Researcher: The binder covers a surface of a putative gamma-glutamylcyclotransferase from a Hydrogenedentes bacterium, where nonpolar helix faces lie beside a strand and loops bearing acidic side chains.

The target is MNHLVFAYGTLLISGVQEAVLGRAIPGRPDRLRGYRKTTLQDGTDSFPNLAPEADGRVDGRVIEVTQDELNRIDMYEGDLYARHRVTLESGTEAWVYYS

The starting minibinder is GKTLRITFPPTPESMKAFRKLVQRNGSPAALKLLREFMQGKTIFEVDDDFSEEDVEILKKLAKKQ

Backbone model:
């Protein structure tokens, strides 16, 4: 069973995909409504994040991954983020990572 | 030379360190470390392929473990 993941941060970078998944997955453009891009502070470090915003829109890409690849993305995203289920502007249901 | 051996145990803190490095400087060298860590490697040799700034970042993050 494959899964759809909406990427909006470093997972968009092909080099990161290669390191995490073992392959690049270009995916297709899509948009998440009701959120805006923000930053998550962890001490002096900041990381990409999302926050609810009624008129907000976040551009990104949907990538299709295997269960093993999804597990690797979970490992990469670590404890900073949780995986959330969303419906994208296209009507596609996907996982997205934010705190 | 200036080869250093640095240990990153298989913990979420180690992953955060590599994600931070990649976010600050997505160089081929930084991505190689991330890939190796994802494959289960925990002991890394850091040489002249890394800038002095990146080496200091890696040392600092490793000590936070």
């Amino acid at each position: 069973m494959n899964h759809l993941v909406f990427a909006y941060g470093t997972l968009l970078i092909s080099g990161v995909q290669e390191a995490v998944l073992g392959r690049a997955i270009p995916g297709r453009p899509d948009r998440l409504r009701g959120y805006r891009k923000t930053t998550l502070q962890d001490g002096t470090d900041s990381f990409p994040n999302l926050a609810p915003e009624a008129d907000g829109r976040v551009d990104g890409r949907v990538i299709e991954v295997t269960q093993d690849e999804l597990n690797r993305i979970d490992m990469y995203e670590g404890d900073l983020y949780a995986r959330h289920r969303v419906t994208l502007e296209s009507g596609t249901e996907a996982w997205v990572y934010y705190s | 030379g200036k080869t250093l051996r640095i240990t990153f145990p298989p913990t979420p803190e180690s992953m955060k360190a590599f994600r931070k490095l990649v976010q600050r400087n997505g160089s081929p060298a930084a991505l190689k470390l991330l890939r190796e860590f994802m494959q289960g490697k925990t002991i890394f040799e850091v040489d002249d392929d890394f800038s002095e700034e990146d080496v200091e970042i890696l040392k600092k993050l490793a000590k936070k473990q």

Modeller: Every structure and effect on binding here comes from computation, with no experimental measurement. Each mutant is compared with the template, the best binder so far.

Researcher: Take R19Q with L34Y. Binder R19, in helix 1, lies against target Y76 and hydrogen-bonds to its backbone. L34, in helix 2, touches target A19 and Y76.

Modeller: The pair is expected to hurt badly, leaving no reliable pose. Glutamine loses charge and reach, and tyrosine may crowd the leucine's site.

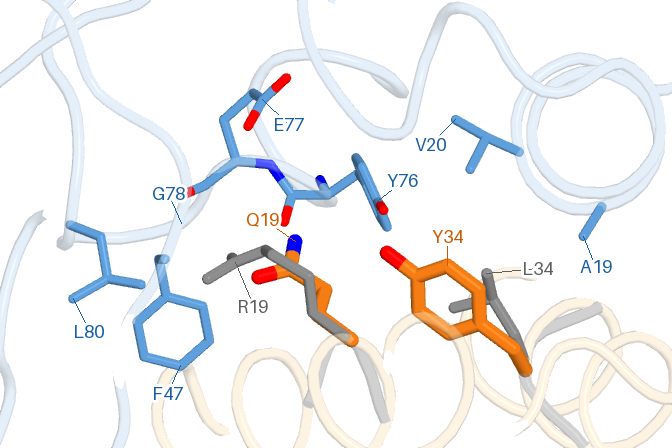
R19Q and L34Y near target A19 and Y76, overlaid on the earlier pose, with old side chains gray, new ones orange and target residues blue. Each close-up shows one of several predicted models, with close polar atoms joined by dashes; a bond that most other predictions lack is treated as absent in the text.

Researcher: What about Q23V and M38I? Q23 hydrogen-bonds to the target's S46 backbone and touches P48, while M38 meets target V20, R72 and M75.

Modeller: A large loss is expected, and the placement becomes uncertain. Valine's side chain cannot hydrogen-bond, and branched isoleucine may fit poorly where methionine can bend.

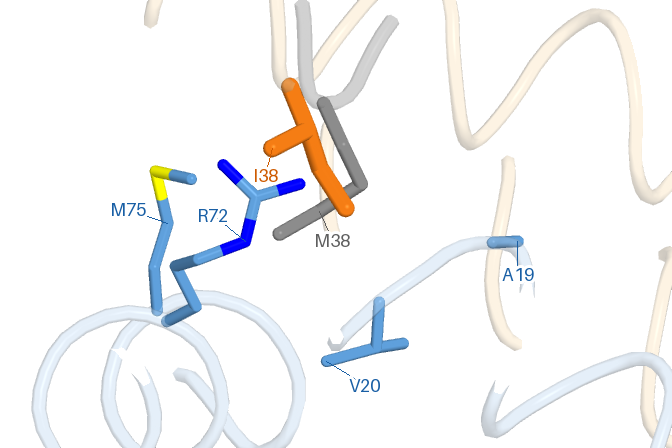
M38I beside target V20, R72 and M75.

Researcher: And R19L, Q23S, R24A and L34Y? R24 has no steady partner; the others hold target Y76, S46, P48 and A19.

Modeller: These are expected to hurt greatly. No convincing complex emerges, perhaps because leucine and serine cannot preserve the two hydrogen bonds to the target's backbone.

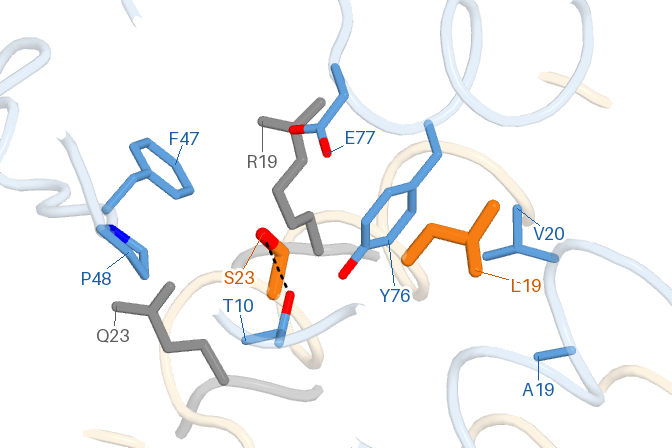
R19L and Q23S near target P48 and Y76.

Researcher: Consider M15R, R24P, L31N and L34V. M15 rests on target M75 and Y76, and L31 on target G15 and V16.

Modeller: Expect them to hurt severely, with no dependable pose. Three nonpolar contact residues turn charged, polar or smaller, and proline may distort helix 1.

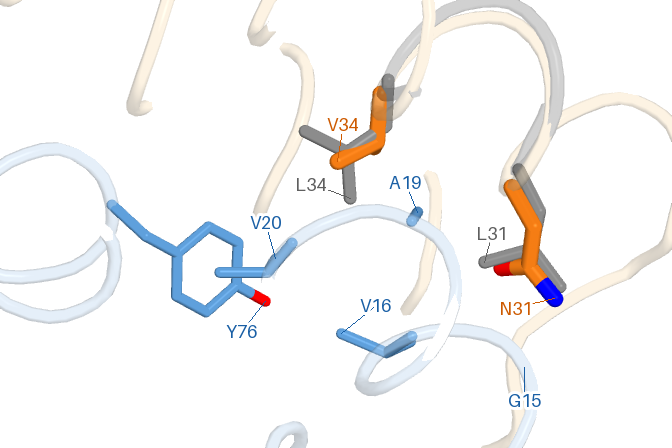
L31N and L34V facing target G15, V16 and A19.

Researcher: How about R19K and L31F, at the contacts with target Y76 and with G15 and V16?

Modeller: Together they are expected to help, and this becomes the template. K19 forms a salt bridge with target E77 and lies along F47, Y76 and L80. F31 adds target I13, and binder V22 now meets target V16, though binder K16 leaves target F47. Lysine seems to pair its charge while burying its carbon chain, and the ring covers more nonpolar surface. Either could supply the gain.

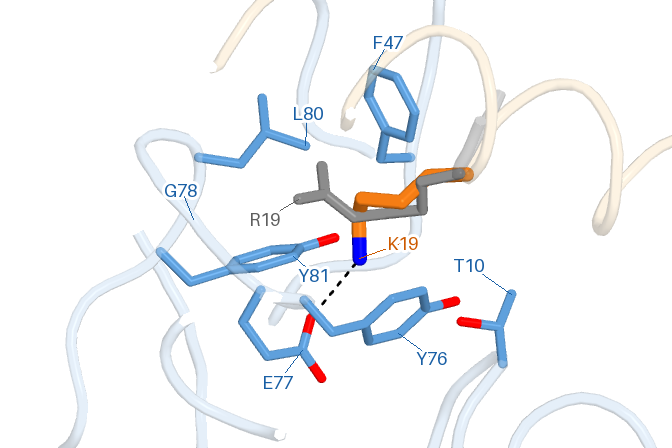
R19K among target F47, Y76, E77 and L80.

Researcher: Next are T7E, K19R, Q23H and F31L, two of them reversals. T7 lacks a steady contact, and Q23 now touches target T10 and F47 besides bonding to S46.

Modeller: This is expected to hurt. H23 keeps the S46 bond, but the contacts with target E77, I13 and T10 disappear, as does V22's with target V16. Undoing the previous gains probably contributes.

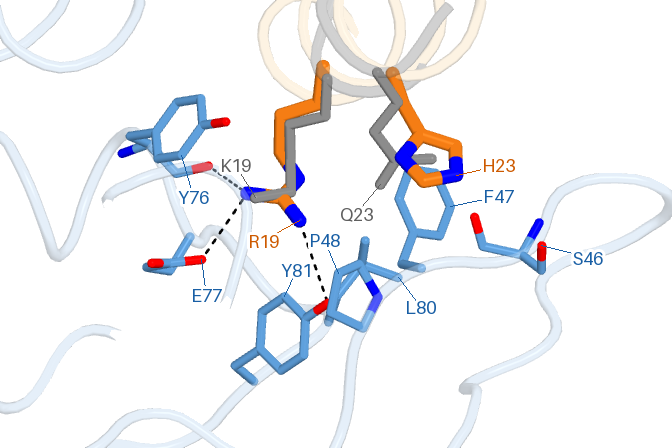
K19R and Q23H near target S46, Y76 and E77.

Researcher: What of K20M and L34A? Binder K20 sits against target D45, and L34 still meets target A19 and Y76.

Modeller: They are expected to hurt considerably, and no pose is trustworthy. Methionine removes a positive charge beside an acid, while alanine may leave a cavity.

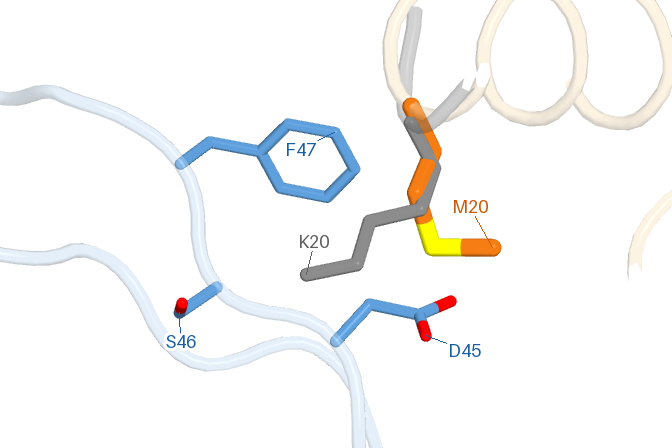
K20M beside target D45 and F47.

Researcher: Suppose we take K16R and Q23R. Binder K16 forms a salt bridge with target D42 and touches L80; Q23 bonds to target S46.

Modeller: That mutant is expected to hurt. R16 pairs with both target D42 and D79, and R23 gains another bond to S46, but binder K19 loses target L80. The contacts don't clearly explain the decline.

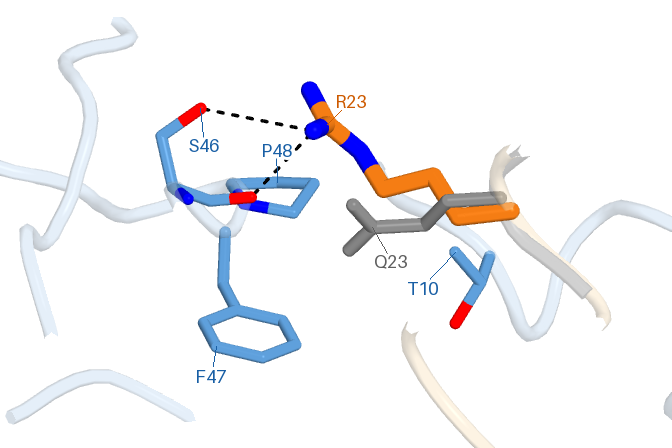
Q23R near target T10, S46 and P48.

Researcher: And V22W with L34F? V22 touches target V16, near L34's partner A19.

Modeller: A steep drop is expected, without a credible pose. Two large rings may overfill the space against that target helix.

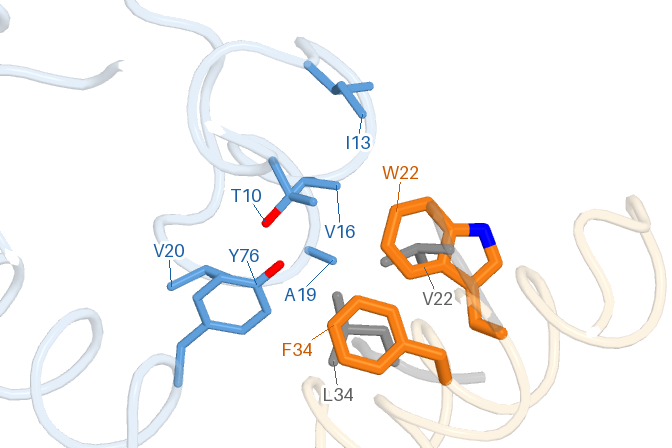
V22W and L34F near target V16, A19 and Y76.

Researcher: Take F31Y and L61N. F31 covers target I13, G15 and V16, while L61, in helix 3, only grazes target D45.

Modeller: These are expected to help, giving a new template. Both positions keep their contacts, but binder K60 gains a hydrogen bond to target T44. Helix 3 may settle more favorably, though neither mutation can be credited alone.

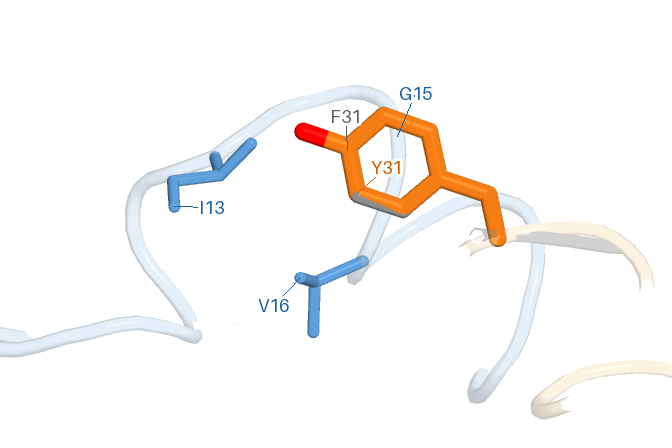
F31Y against target I13, G15 and V16.

Researcher: What about F37W and M38F? F37 has no regular partner, and M38 touches target V20, R72, M75 and now Y76.

Modeller: They are expected to hurt markedly. F38 keeps those partners, W37 reaches target M75 and Q23 regains target F47, but M15 loses target M75 and K19 loses target L80. The added bulk may displace helix 1.

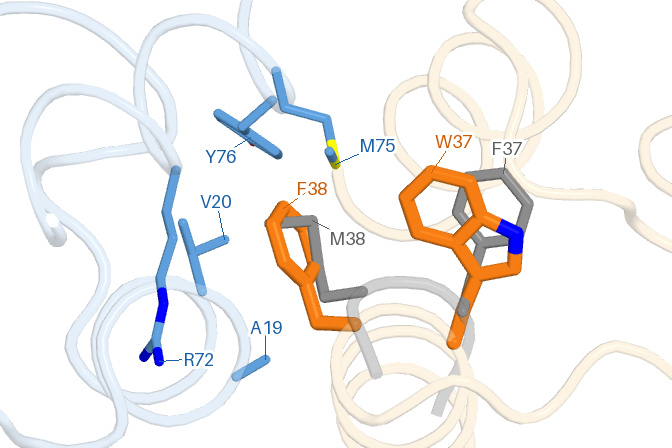
F37W and M38F near target V20, R72 and M75.

Researcher: Then L34M and K60L, which alter the contacts with target A19 and Y76 and the bond to T44?

Modeller: Expect a heavy penalty. M34 keeps only target Y76, and L60 has no steady contact. Binder K19, V22 and Y31 lose target L80, V16 and I13 respectively, suggesting that the fit loosens across both helices.

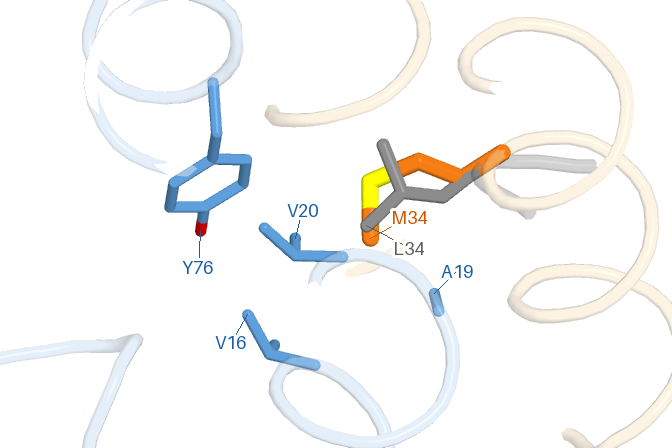
L34M near target A19 and Y76.

Researcher: How do K19R and Q23H fare by themselves? K19 pairs with target E77, bonds to Y76's backbone and touches F47 and L80. Q23 contacts target T10 and S46.

Modeller: The two are expected to hurt. Both backbone bonds survive, but the E77 salt bridge and T10 contact go. Binder K16 also loses target L80, and K60 loses target T44. Arginine again misses E77, so charge alone seems insufficient.

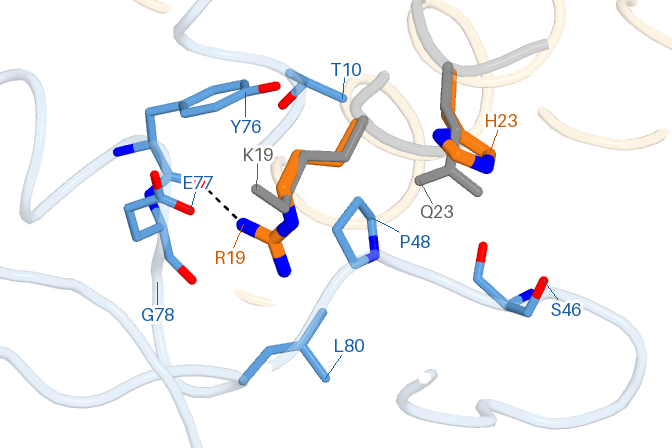
K19R and Q23H near target T10, S46, Y76 and E77.

Researcher: Consider Q23M, L34Y, M38E and N61L. Q23 bonds to target S46, L34 and M38 share target Y76, and N61 just brushes target D45.

Modeller: This set is expected to hurt sharply, and the binder finds no clear position. Methionine forfeits the hydrogen bond, and glutamate puts charge on a largely nonpolar patch.

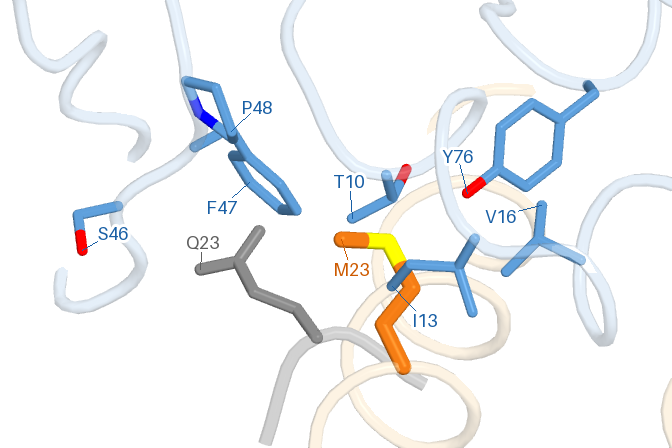
Q23M near target T10 and S46, overlaid on the earlier pose.

Researcher: And K16E, Y31Q, L34A and R35L? K16 pairs with target D42, Y31 covers target I13, G15 and V16, and L34 and R35 flank target A19.

Modeller: A major loss is expected, with the pose unresolved. Glutamate probably repels target D42, while helix 2 gives up much of its nonpolar contact surface.

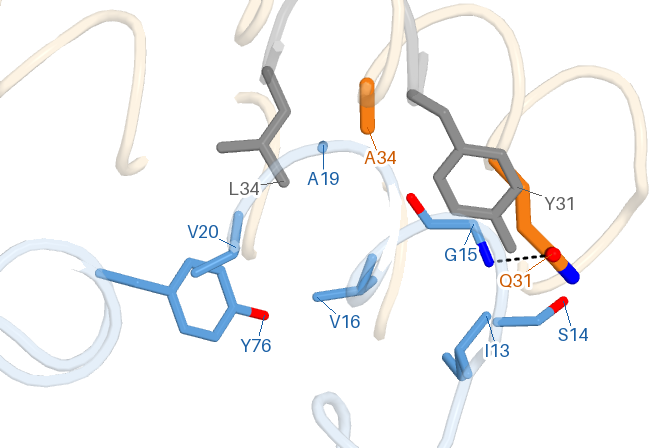
Y31Q and L34A near target I13, V16 and A19.

Researcher: What about K16E, V22I, Q23K and L34M? The old side chains meet target D42, V16, S46 and A19, respectively.

Modeller: They too are expected to hurt badly, leaving the complex ill-defined. The charge reversal is again a suspect, as is replacing L34, but their effects cannot be separated.

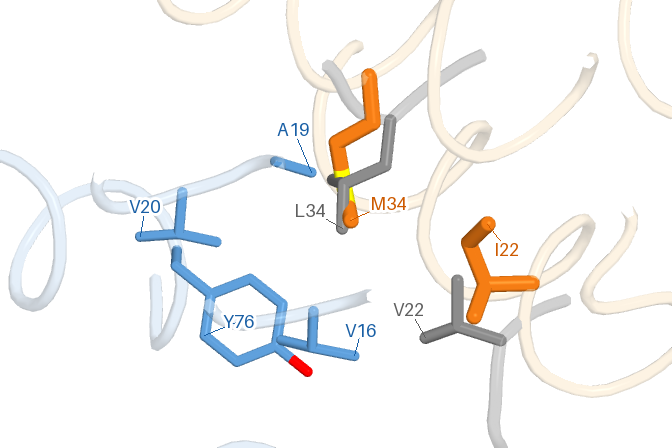
V22I and L34M near target V16, A19 and Y76.

Researcher: Take K2R, Y31F, N61R and K63A. K2 and K63 are loop residues without steady partners, Y31 covers target I13, G15 and V16, and N61 skims target D45.

Modeller: This combination is expected to help and is carried forward. R61 forms salt bridges with target D42 and D45 and bonds to D42's backbone. F31 keeps the same partners, and R2 and A63 stay clear. Matching the acidic strand is the likeliest explanation, though N61R is never tested alone.

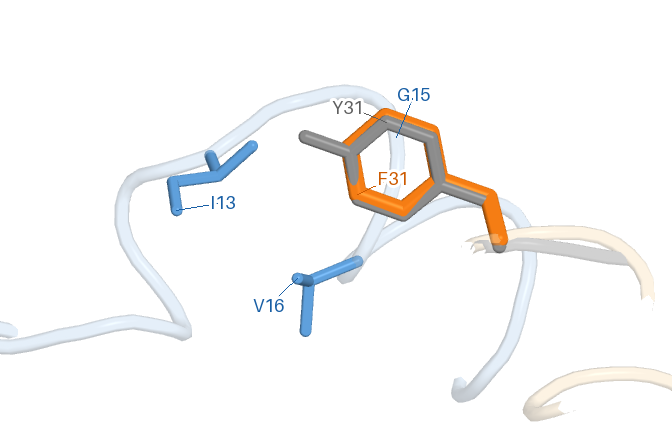
Y31F against target I13, G15 and V16.

Researcher: Which design comes out best overall?

Modeller: That one, carrying K2R, R19K, L31F, L61R and K63A relative to the start. It is predicted to bind far better, with a confidently modelled interface.

Its sequence is GRTLRITFPPTPESMKAFKKLVQRNGSPAAFKLLREFMQGKTIFEVDDDFSEEDVEILKKRAAKQ

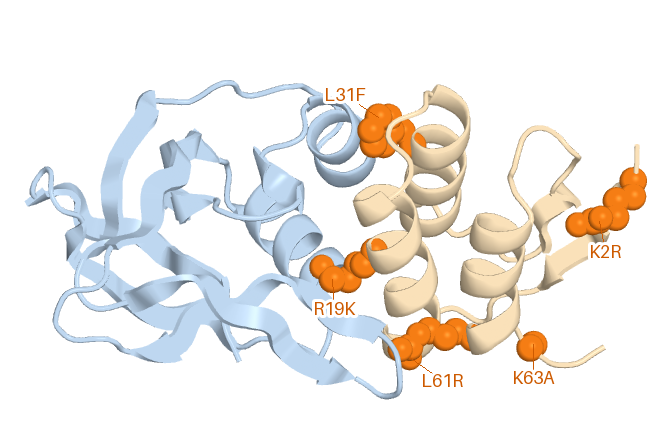
The final complex, with the target pale blue, the binder pale orange and side chains that differ from the start as orange spheres.

Researcher: So what does this target want?

Modeller: The predictions favor nonpolar side chains against its helices: binder M15 and M38 around target M75, L34 between A19 and Y76, V22 on V16, and an aromatic ring at binder position 31 over I13, G15 and V16. They favor positive charges facing its acids: binder K16 at target D42 and D79, K19 at E77, K20 and K60 near D45, and R61 at D42 and D45. Binder Q23 supplies a hydrogen bond to the target's S46 backbone.

They disfavor glutamate at binder position 16, arginine in place of K19, and replacing Q23, L34 or M38. Every mutant altering L34 is expected to hurt greatly, although each also carries other mutations, so these cautions rest on combinations.